Researcher: Which surface does the binder cover on this target, a plant DNA-directed RNA polymerase or possibly one domain of it?

Target: MQFTLSFYCFPVSFSPFYFRLETRKKKPFGPRLNYNAEEAVEYQLEALKYNDKPRPDYGVEVMYRFAGFDPFERSTYFGRQFDLGQFERFRRIFHHSTYRVLLGHKEREILSRLWVEENQFKQRVWVRGARPEEEEIFQFTMVQRVGGSWDGYWLTESLTNNDGDAFSGGVAY

Starting binder: MKVNLDNFSKAERVYREVKRRSEGLSLDEIIELAKELYSEIPDTEENKRDKRFAKVFIEDLEFVRRLLEAQ

Backbone model:
């Protein structure tokens, strides 16, 4: 009879043409379109854990690429307003503040993951630094960009280090 | 209104007790329970990390409550 005489034979999908962007100084290490928000945070934390591999401050460079700073605007990335359009200013803050605890950290623990909305994700992370007495809690605020060259990428809008600072309004203990 | 407690660290002392006792509780009741348990942890060096984690848990719960109220 009728329907058993043939099988669906779907054509093999062509892969899109692959274009290699060999002309850039190097492929961007950092944000990738296929990272979700949690993968983006994990990538950054891993890069900070091994901050000096393959080169000094590699992890800080990763963080800077995820930040996507506008060179003409001040930023509240660290919870305070800074001119972060230059990598050197960003790097110095990491080395000369509590954010240093992240560089070469020994342990970390994800404390919470909170989807504020479809395109905004917050993650709290406890970190034990290279020195035994160094422990801090950081909050990543990740935003999925809409439009422009970063369309669809999860980037870091802010990284803050105050215990409960972003959530502490109205909490009394 | 339901909160998804699976989004919090299972290693956290107050979280584990709240999760065990949360059946049938509202978000407001869960927050008050967490605060009660937090206040019962002695403020000693031994408990310093536990108290920091519990404070974060409570703050995150209150943030979730604010998000739900703003919808």
């Amino acid at each position: 009879m009728q329907f058993t005489l043939s099988f669906y034979c779907f054509p093999v999908s062509f892969s899109p043409f692959y274009f290699r962007l060999e002309t850039r100084k190097k492929k961007p290490f950092g944000p990738r379109l296929n990272y979700n928000a949690e993968e983006a945070v994990e990538y950054q934390l891993e890069a900070l854990k091994y901050n000096d591999k393959p080169r000094p401050d590699y992890g800080v460079e990763v963080m800077y690429r995820f930040a996507g700073f506008d060179p003409f605007e001040r930023s509240t990335y660290f919870g305070r307003q800074f001119d972060l359009g230059q990598f050197e200013r960003f790097r110095r803050i990491f080395h000369h503040s509590t954010y240093r605890v992240l560089l070469g950290h020994k342990e970390r623990e994800i404390l919470s993951r909170l989807w504020v909305e479809e395109n905004q994700f917050k993650q709290r992370v406890w970190v034990r630094g290279a020195r035994p007495e160094e422990e801090e809690i950081f909050q990543f605020t990740m935003v999925q960009r809409v439009g422009g060259s970063w369309d669809g990428y999860w980037l870091t809008e802010s990284l803050t280090n105050n215990d409960g600072d972003a959530f502490s309004g109205g909490v009394a203990y | 209104m339901k909160v998804n407690l699976d989004n919090f660290s299972k290693a956290e002392r107050v979280y584990r007790e709240v999760k065990r006792r949360s059946e049938g509780l509202s978000l407001d009741e869960i927050i008050e329970l967490a605060k009660e348990l937090y206040s019962e942890i002695p403020d000693t060096e031994e408990n310093k990390r536990d108290k920091r984690f519990a404070k974060v848990f409570i703050e995150d719960l209150e943030f979730v409550r604010r998000l739900l109220e703003a919808q």

Modeller: Mostly a face of beta strands, where the target's Leu111, Leu114, Trp126 and Ile137 lie among charged residues. An early binder loop runs alongside one strand, and the binder's third helix lies across the face. All structures and outcomes here are computed predictions of the interface, not measurements.

Researcher: True or false: changing the binder's Asp60 to Ser weakens predicted binding.

Modeller: True, greatly. Asp60, in the third helix, hydrogen-bonds to the target's Ser112, packs against Leu114 and forms a salt bridge with Arg124. The variant has no reliable pose, suggesting that short, neutral serine cannot replace the carboxylate. The starting design remains the incumbent, our best so far.

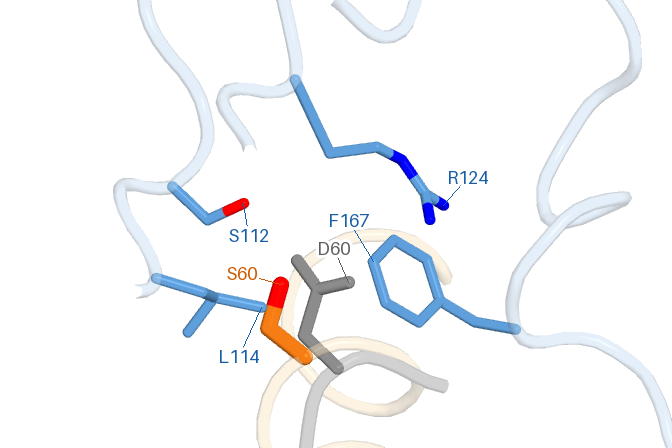
Asp60 to Ser, laid onto the earlier pose near Ser112, Leu114 and Arg124, with the old side chain gray, the new one orange and target residues blue. Only one of the repeated predictions is pictured each time, with dashes for its possible hydrogen bonds; the discussion ignores those that don't recur across predictions.

Researcher: Would you expect Ala11 to Ser to loosen the binder's hold?

Modeller: No, the predicted hold tightens. Ala11, in the loop, only grazes the target's Glu109, whereas serine hydrogen-bonds to it, plausibly steadying the loop. The binder's Phe8 also gains contact with the target's Leu114. This variant becomes the incumbent.

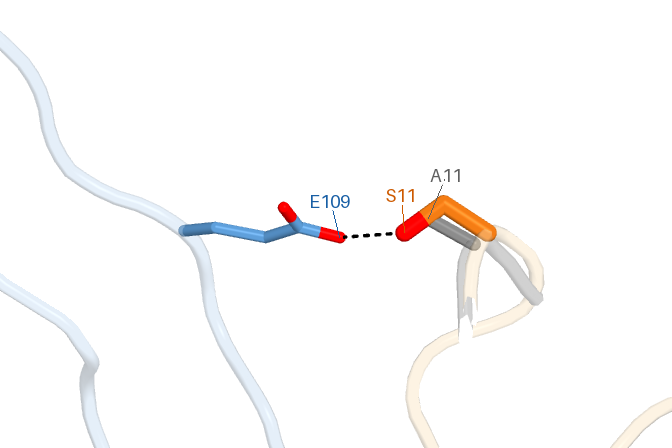
Ala11 to Ser, beside the target's Glu109.

Researcher: Is binding diminished with Tyr15 to Val and Leu67 to Val?

Modeller: No, it is predicted to be greatly enhanced, and both carry forward. Position 15, in the first helix, has no lasting target contact either way, while position 67, in the third, rests on the target's Val116 before and after. The pose shifts, bringing the binder's Glu12 onto the target's Leu111 and its Phe53 onto Ile137, though its Val56 leaves Leu111. Smaller side chains may allow better seating, but neither mutation can be credited alone.

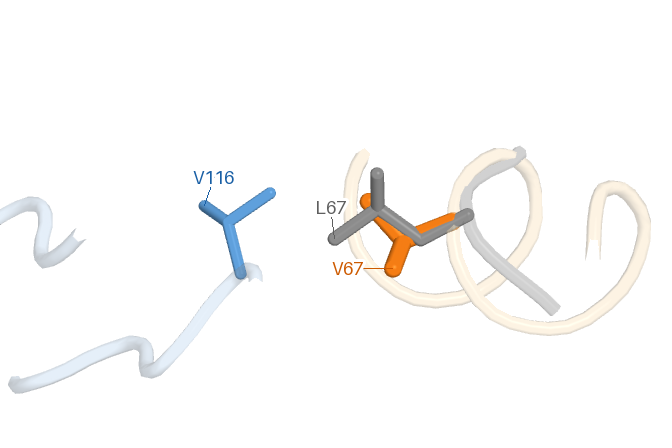
Leu67 to Val near the target's Val116, with the old binder laid onto the new pose.

Researcher: Is a variant with Asn7 to Ser, Val56 to Ile and Phe63 to Leu a downgrade?

Modeller: Yes, a large predicted downgrade, so the incumbent stays. Ser7 keeps the loop's backbone bond to the target's Arg113 but trades packing there for hydrogen bonding. In the third helix, Ile56 additionally reaches the target's Asn162, and Leu63 keeps Lys122 but loses Val116. The pose shifts, and the binder's Arg52 loses its bond to the target's Glu135 backbone. The blame cannot be apportioned.

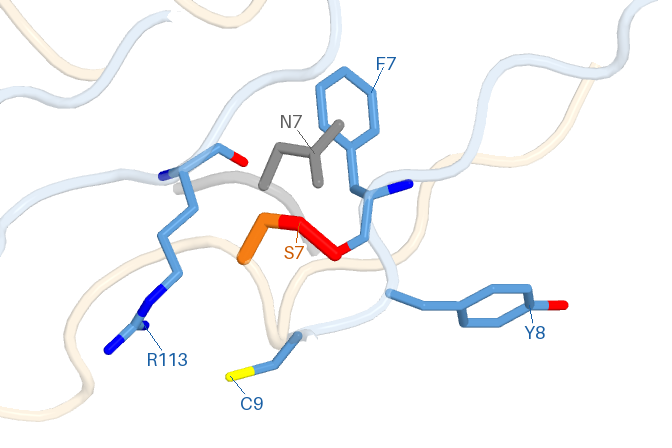
Asn7 to Ser, with the target's Arg113, Phe7, Tyr8 and Cys9.

Researcher: Should I expect Leu5 to His, Lys19 to Asn and Glu59 to Tyr to boost binding?

Modeller: No, expect a steep decline, and none is kept. Binder position 5 makes no steady contact either way, while Asn19 newly touches the target's Leu5 in a different pose. Glu59, in the third helix, pairs with the target's Arg124, which tyrosine merely brushes. Losing that charge pair may contribute.

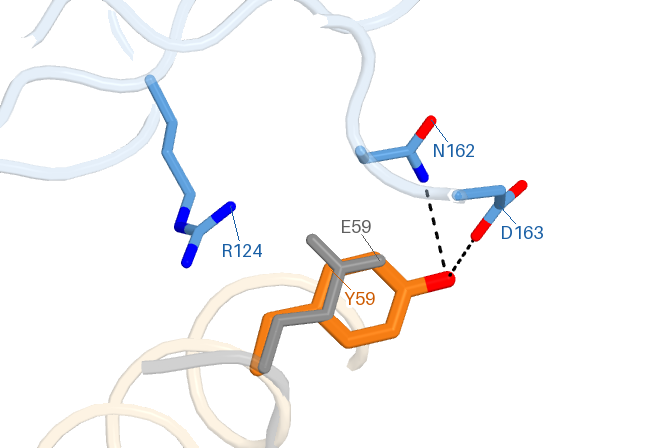
Glu59 to Tyr near the target's Arg124, Asn162 and Asp163, with the old binder laid onto the new pose.

Researcher: True or false: the variant with Glu23 to Pro, Lys55 to Arg and Phe63 to Leu binds less tightly than the incumbent.

Modeller: False, it is predicted to bind more tightly and becomes the incumbent. Loop position 23 stays off the target. Lys55, in the third helix, has no steady partner, but arginine forms a salt bridge with the target's Asp163, perhaps through its longer reach. That may explain the gain, though it isn't isolated. Leu63 again keeps Lys122 and loses Val116, so that loss is tolerable here.

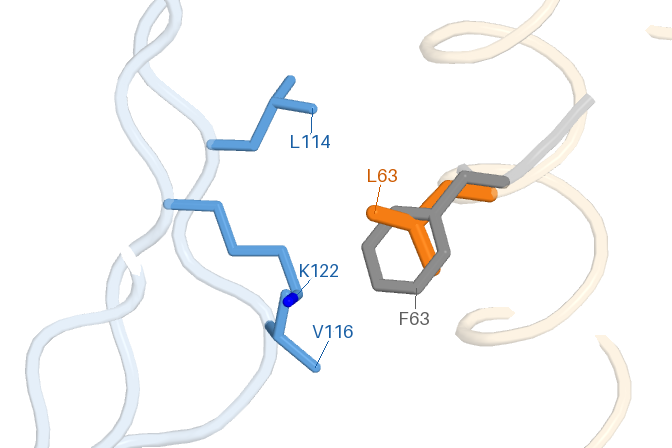
Phe63 to Leu, near the target's Leu114, Val116 and Lys122.

Researcher: Would Asn7 to Gln, Ser9 to Met and Arg52 to Val loosen the hold?

Modeller: Yes, sharply in the prediction, so they are dropped. Asn7 and Ser9 make backbone hydrogen bonds to the target's Arg113 and Leu111, and Ser9 also bonds to Glu109. In the variant's different pose these vanish, with Gln7 lying on Leu114 and Met9 skimming the strand. Val52 touches the target's Ile137 but lacks arginine's bond to Glu135 and salt bridges with Glu136 and Asp163. Both loop and helix seem to lose their anchoring.

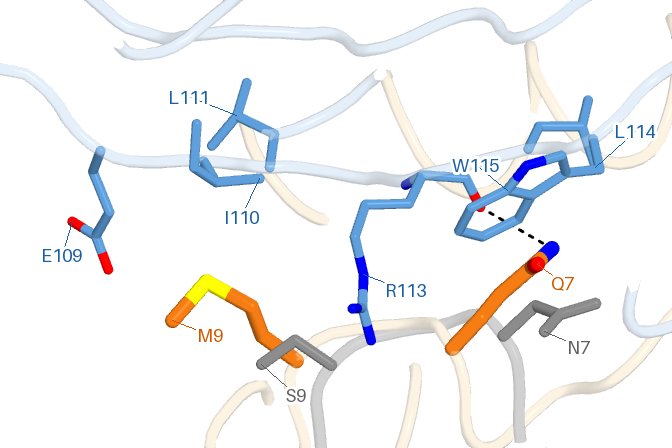
Asn7 to Gln and Ser9 to Met along the target's Glu109 to Trp115, with the old binder laid onto the new pose.

Researcher: Is binding diminished by Phe8 to Tyr, Ser11 to Ala and Arg49 to Lys?

Modeller: Yes, predicted binding falls heavily, and the incumbent stands. Tyr8 bonds to the target's Arg113 backbone but leaves Leu114, and Ala11 cannot hydrogen-bond to Glu109. Lys49, in the third helix, pairs with Glu109, giving up arginine's contacts with Trp126 and Glu135. The pose shifts and the loop's backbone pairing breaks, which new contacts elsewhere apparently cannot offset.

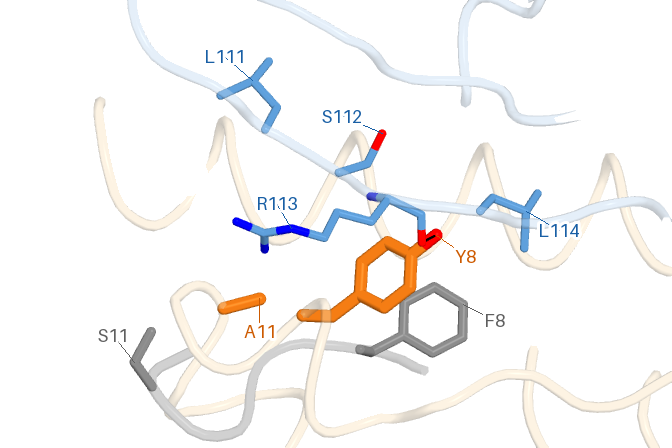
Phe8 to Tyr and Ser11 to Ala near the target's Leu111 to Leu114, with the old binder laid onto the new pose.

Researcher: Should Arg52 to Leu, Asp60 to Tyr and Leu63 to Val count as a downgrade?

Modeller: Yes, a severe predicted one, and it is discarded. No dependable pose emerges, so new contacts cannot be read. The helix loses charges that paired with the target's Glu136, Asp163 and Arg124, and the side chain on Lys122 shortens. Given the serine result, replacing Asp60 might be enough.

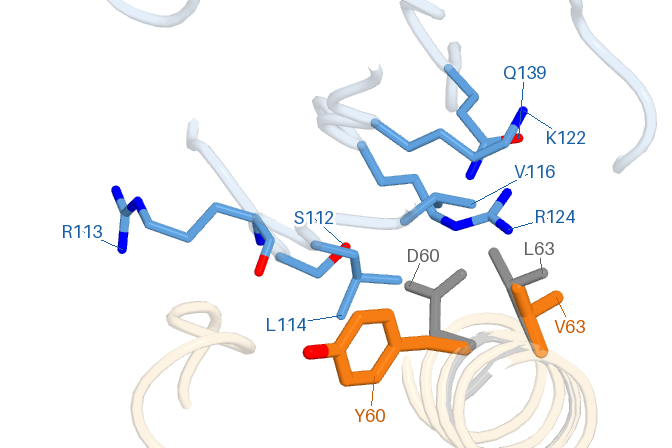
Asp60 to Tyr and Leu63 to Val, laid onto the earlier pose near the target's Ser112, Leu114, Lys122 and Arg124.

Researcher: Should I expect a boost from Arg52 to Phe with Glu59 to Arg?

Modeller: No, expect a large decline, leaving the incumbent in place. Phe52 trades polar contacts for packing against the target's Ile137. Arg59 finds no steady partner, possibly repelled by the target's Arg124, which glutamate attracted.

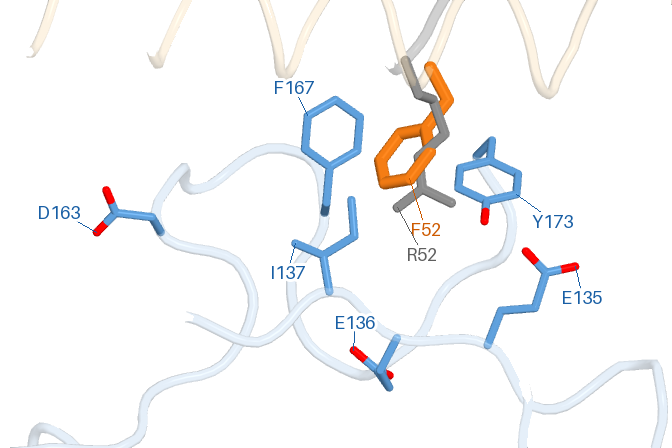
Arg52 to Phe, near the target's Glu135, Glu136, Ile137 and Asp163.

Researcher: True or false: Phe8 to Ile with Glu12 to Asp weakens binding.

Modeller: True, predicted binding is far weaker, and neither is kept. Phe8 lies against the target's Ser112 and Leu114, while isoleucine hardly touches the strand. Shorter Asp12 loses glutamate's contact with Leu111. As the pose shifts, the binder's Lys10 pairs with the target's Glu109, but both loop serines release it. The lost packing may have held the loop in position.

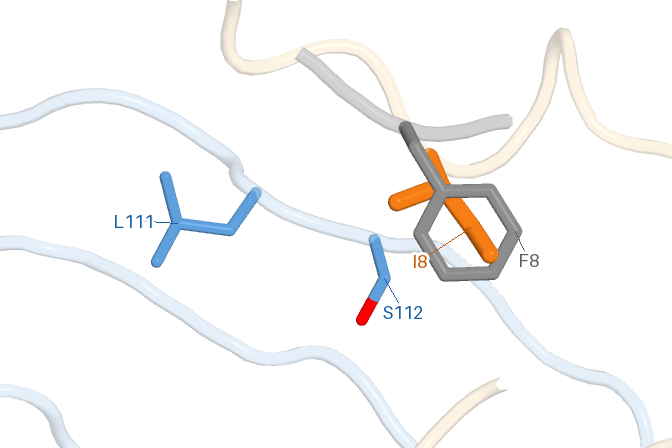
Phe8 to Ile near the target's Leu111 and Ser112, with the old binder laid onto the new pose.

Researcher: Would Arg55 to His, Asp60 to Ala and Val64 to Asp loosen the hold?

Modeller: Yes, the predicted hold is far looser, with no trustworthy pose, so the incumbent stays. The mutations remove salt-bridge partners for the target's Asp163 and Arg124, and put a charge where Val64 grazed hydrophobic Leu114. Any could hurt, though losing Asp60 again accompanies an uncertain pose.

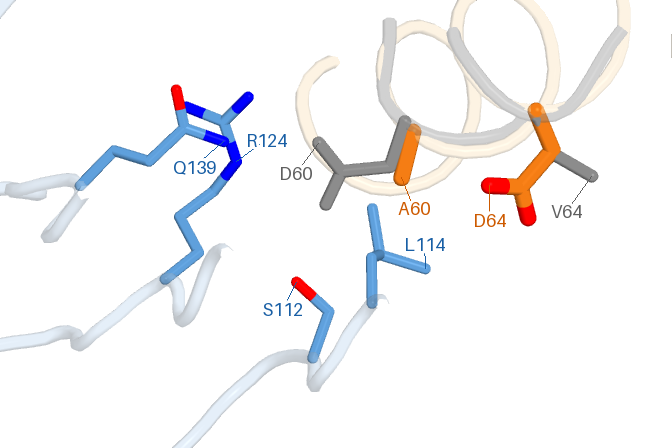
Asp60 to Ala and Val64 to Asp, laid onto the earlier pose near the target's Ser112, Leu114 and Arg124.

Researcher: Is binding diminished by Arg52 to Leu alone?

Modeller: Yes, it is predicted to be diminished, though less drastically than in the combinations, and the mutation is dropped. Leucine packs against the target's Ile137 but forfeits the Glu135 backbone bond and the salt bridges with Glu136 and Asp163. Hydrophobic contact seems a poor substitute in this acidic patch.

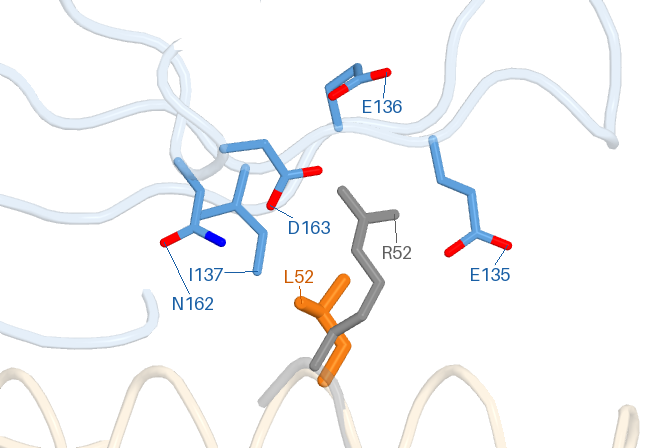
Arg52 to Leu, near the target's Glu135, Glu136, Ile137 and Asp163.

Researcher: Is the variant with Glu12 to Ser, Ser39 to Asp and Phe53 to Thr a downgrade?

Modeller: Yes, a major predicted downgrade, so nothing carries forward. Ser12 loses the target's Leu111, and position 39, in the second helix, makes no steady contact either way. Phe53 spans the target's Leu111, Trp126 and Ile137, whereas threonine reaches only Leu111, probably leaving this hydrophobic patch underfilled.

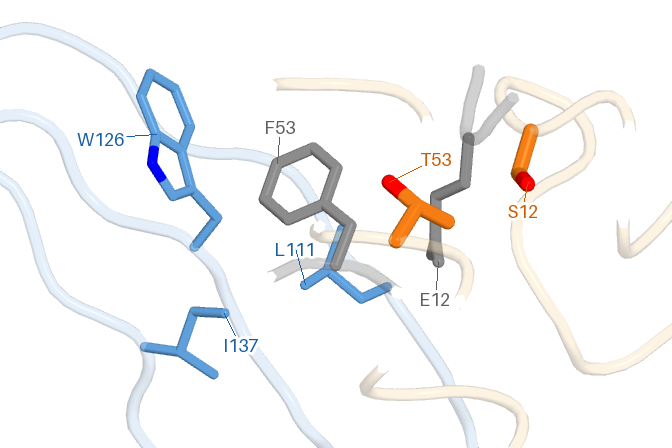
Phe53 to Thr and Glu12 to Ser, near the target's Leu111, Trp126 and Ile137.

Researcher: Should I expect Arg52 to Lys to boost binding?

Modeller: No, expect essentially no change, and arginine stays. Lysine keeps the salt bridge with the target's Asp163 while losing the bonds to Glu135 and Glu136. Set against leucine, this suggests positive charge matters more than arginine's full network.

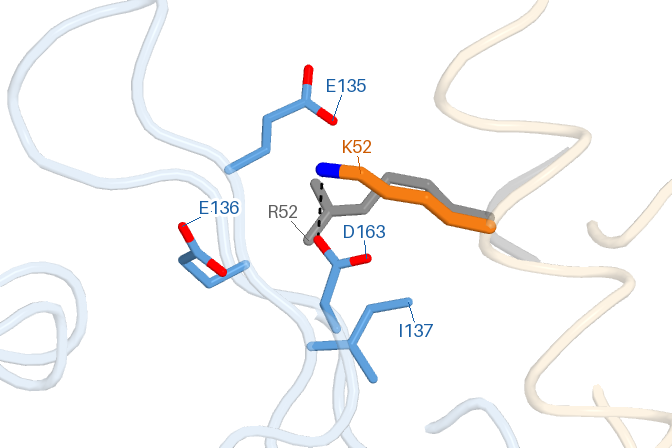
Arg52 to Lys, near the target's Glu135, Glu136, Ile137 and Asp163.

Researcher: Which design comes out best?

Modeller: The incumbent carrying Ala11 to Ser, Tyr15 to Val, Glu23 to Pro, Lys55 to Arg, Phe63 to Leu and Leu67 to Val. It is predicted to bind far better than the start, with a confidently modelled interface.

Final binder: MKVNLDNFSKSERVVREVKRRSPGLSLDEIIELAKELYSEIPDTEENKRDKRFARVFIEDLELVRRVLEAQ

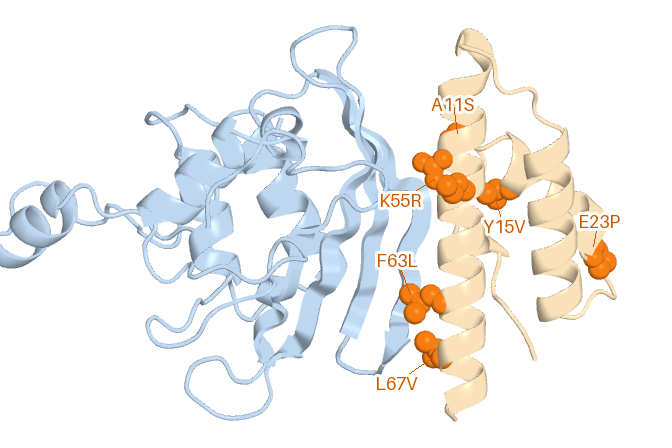
The final complex, with the target pale blue, the binder pale orange and side chains that differ from the start as orange spheres.

Researcher: So what does this target want from a binder?

Modeller: The predictions favor a loop paired with the target's strand through the backbones of Asn7 and Ser9, with serines at 9 and 11 bonding to Glu109, and Phe8 and Glu12 supplying packing. On the helix, they favor Asp60 and Glu59 facing the target's Arg124, arginine or lysine at 52 and Arg55 facing Asp163, and Arg49 and a large aromatic at 53 against Trp126. Modest hydrophobic side chains suffice at 63 and 67.

Single mutations give the firmest evidence, for positions 11, 52 and 60, while the rest is inferred from combinations and contacts. The predictions argue against replacing Asp60, making 52 hydrophobic, removing the negative charge at 59, shrinking 53 or disturbing the loop's pairing with the strand.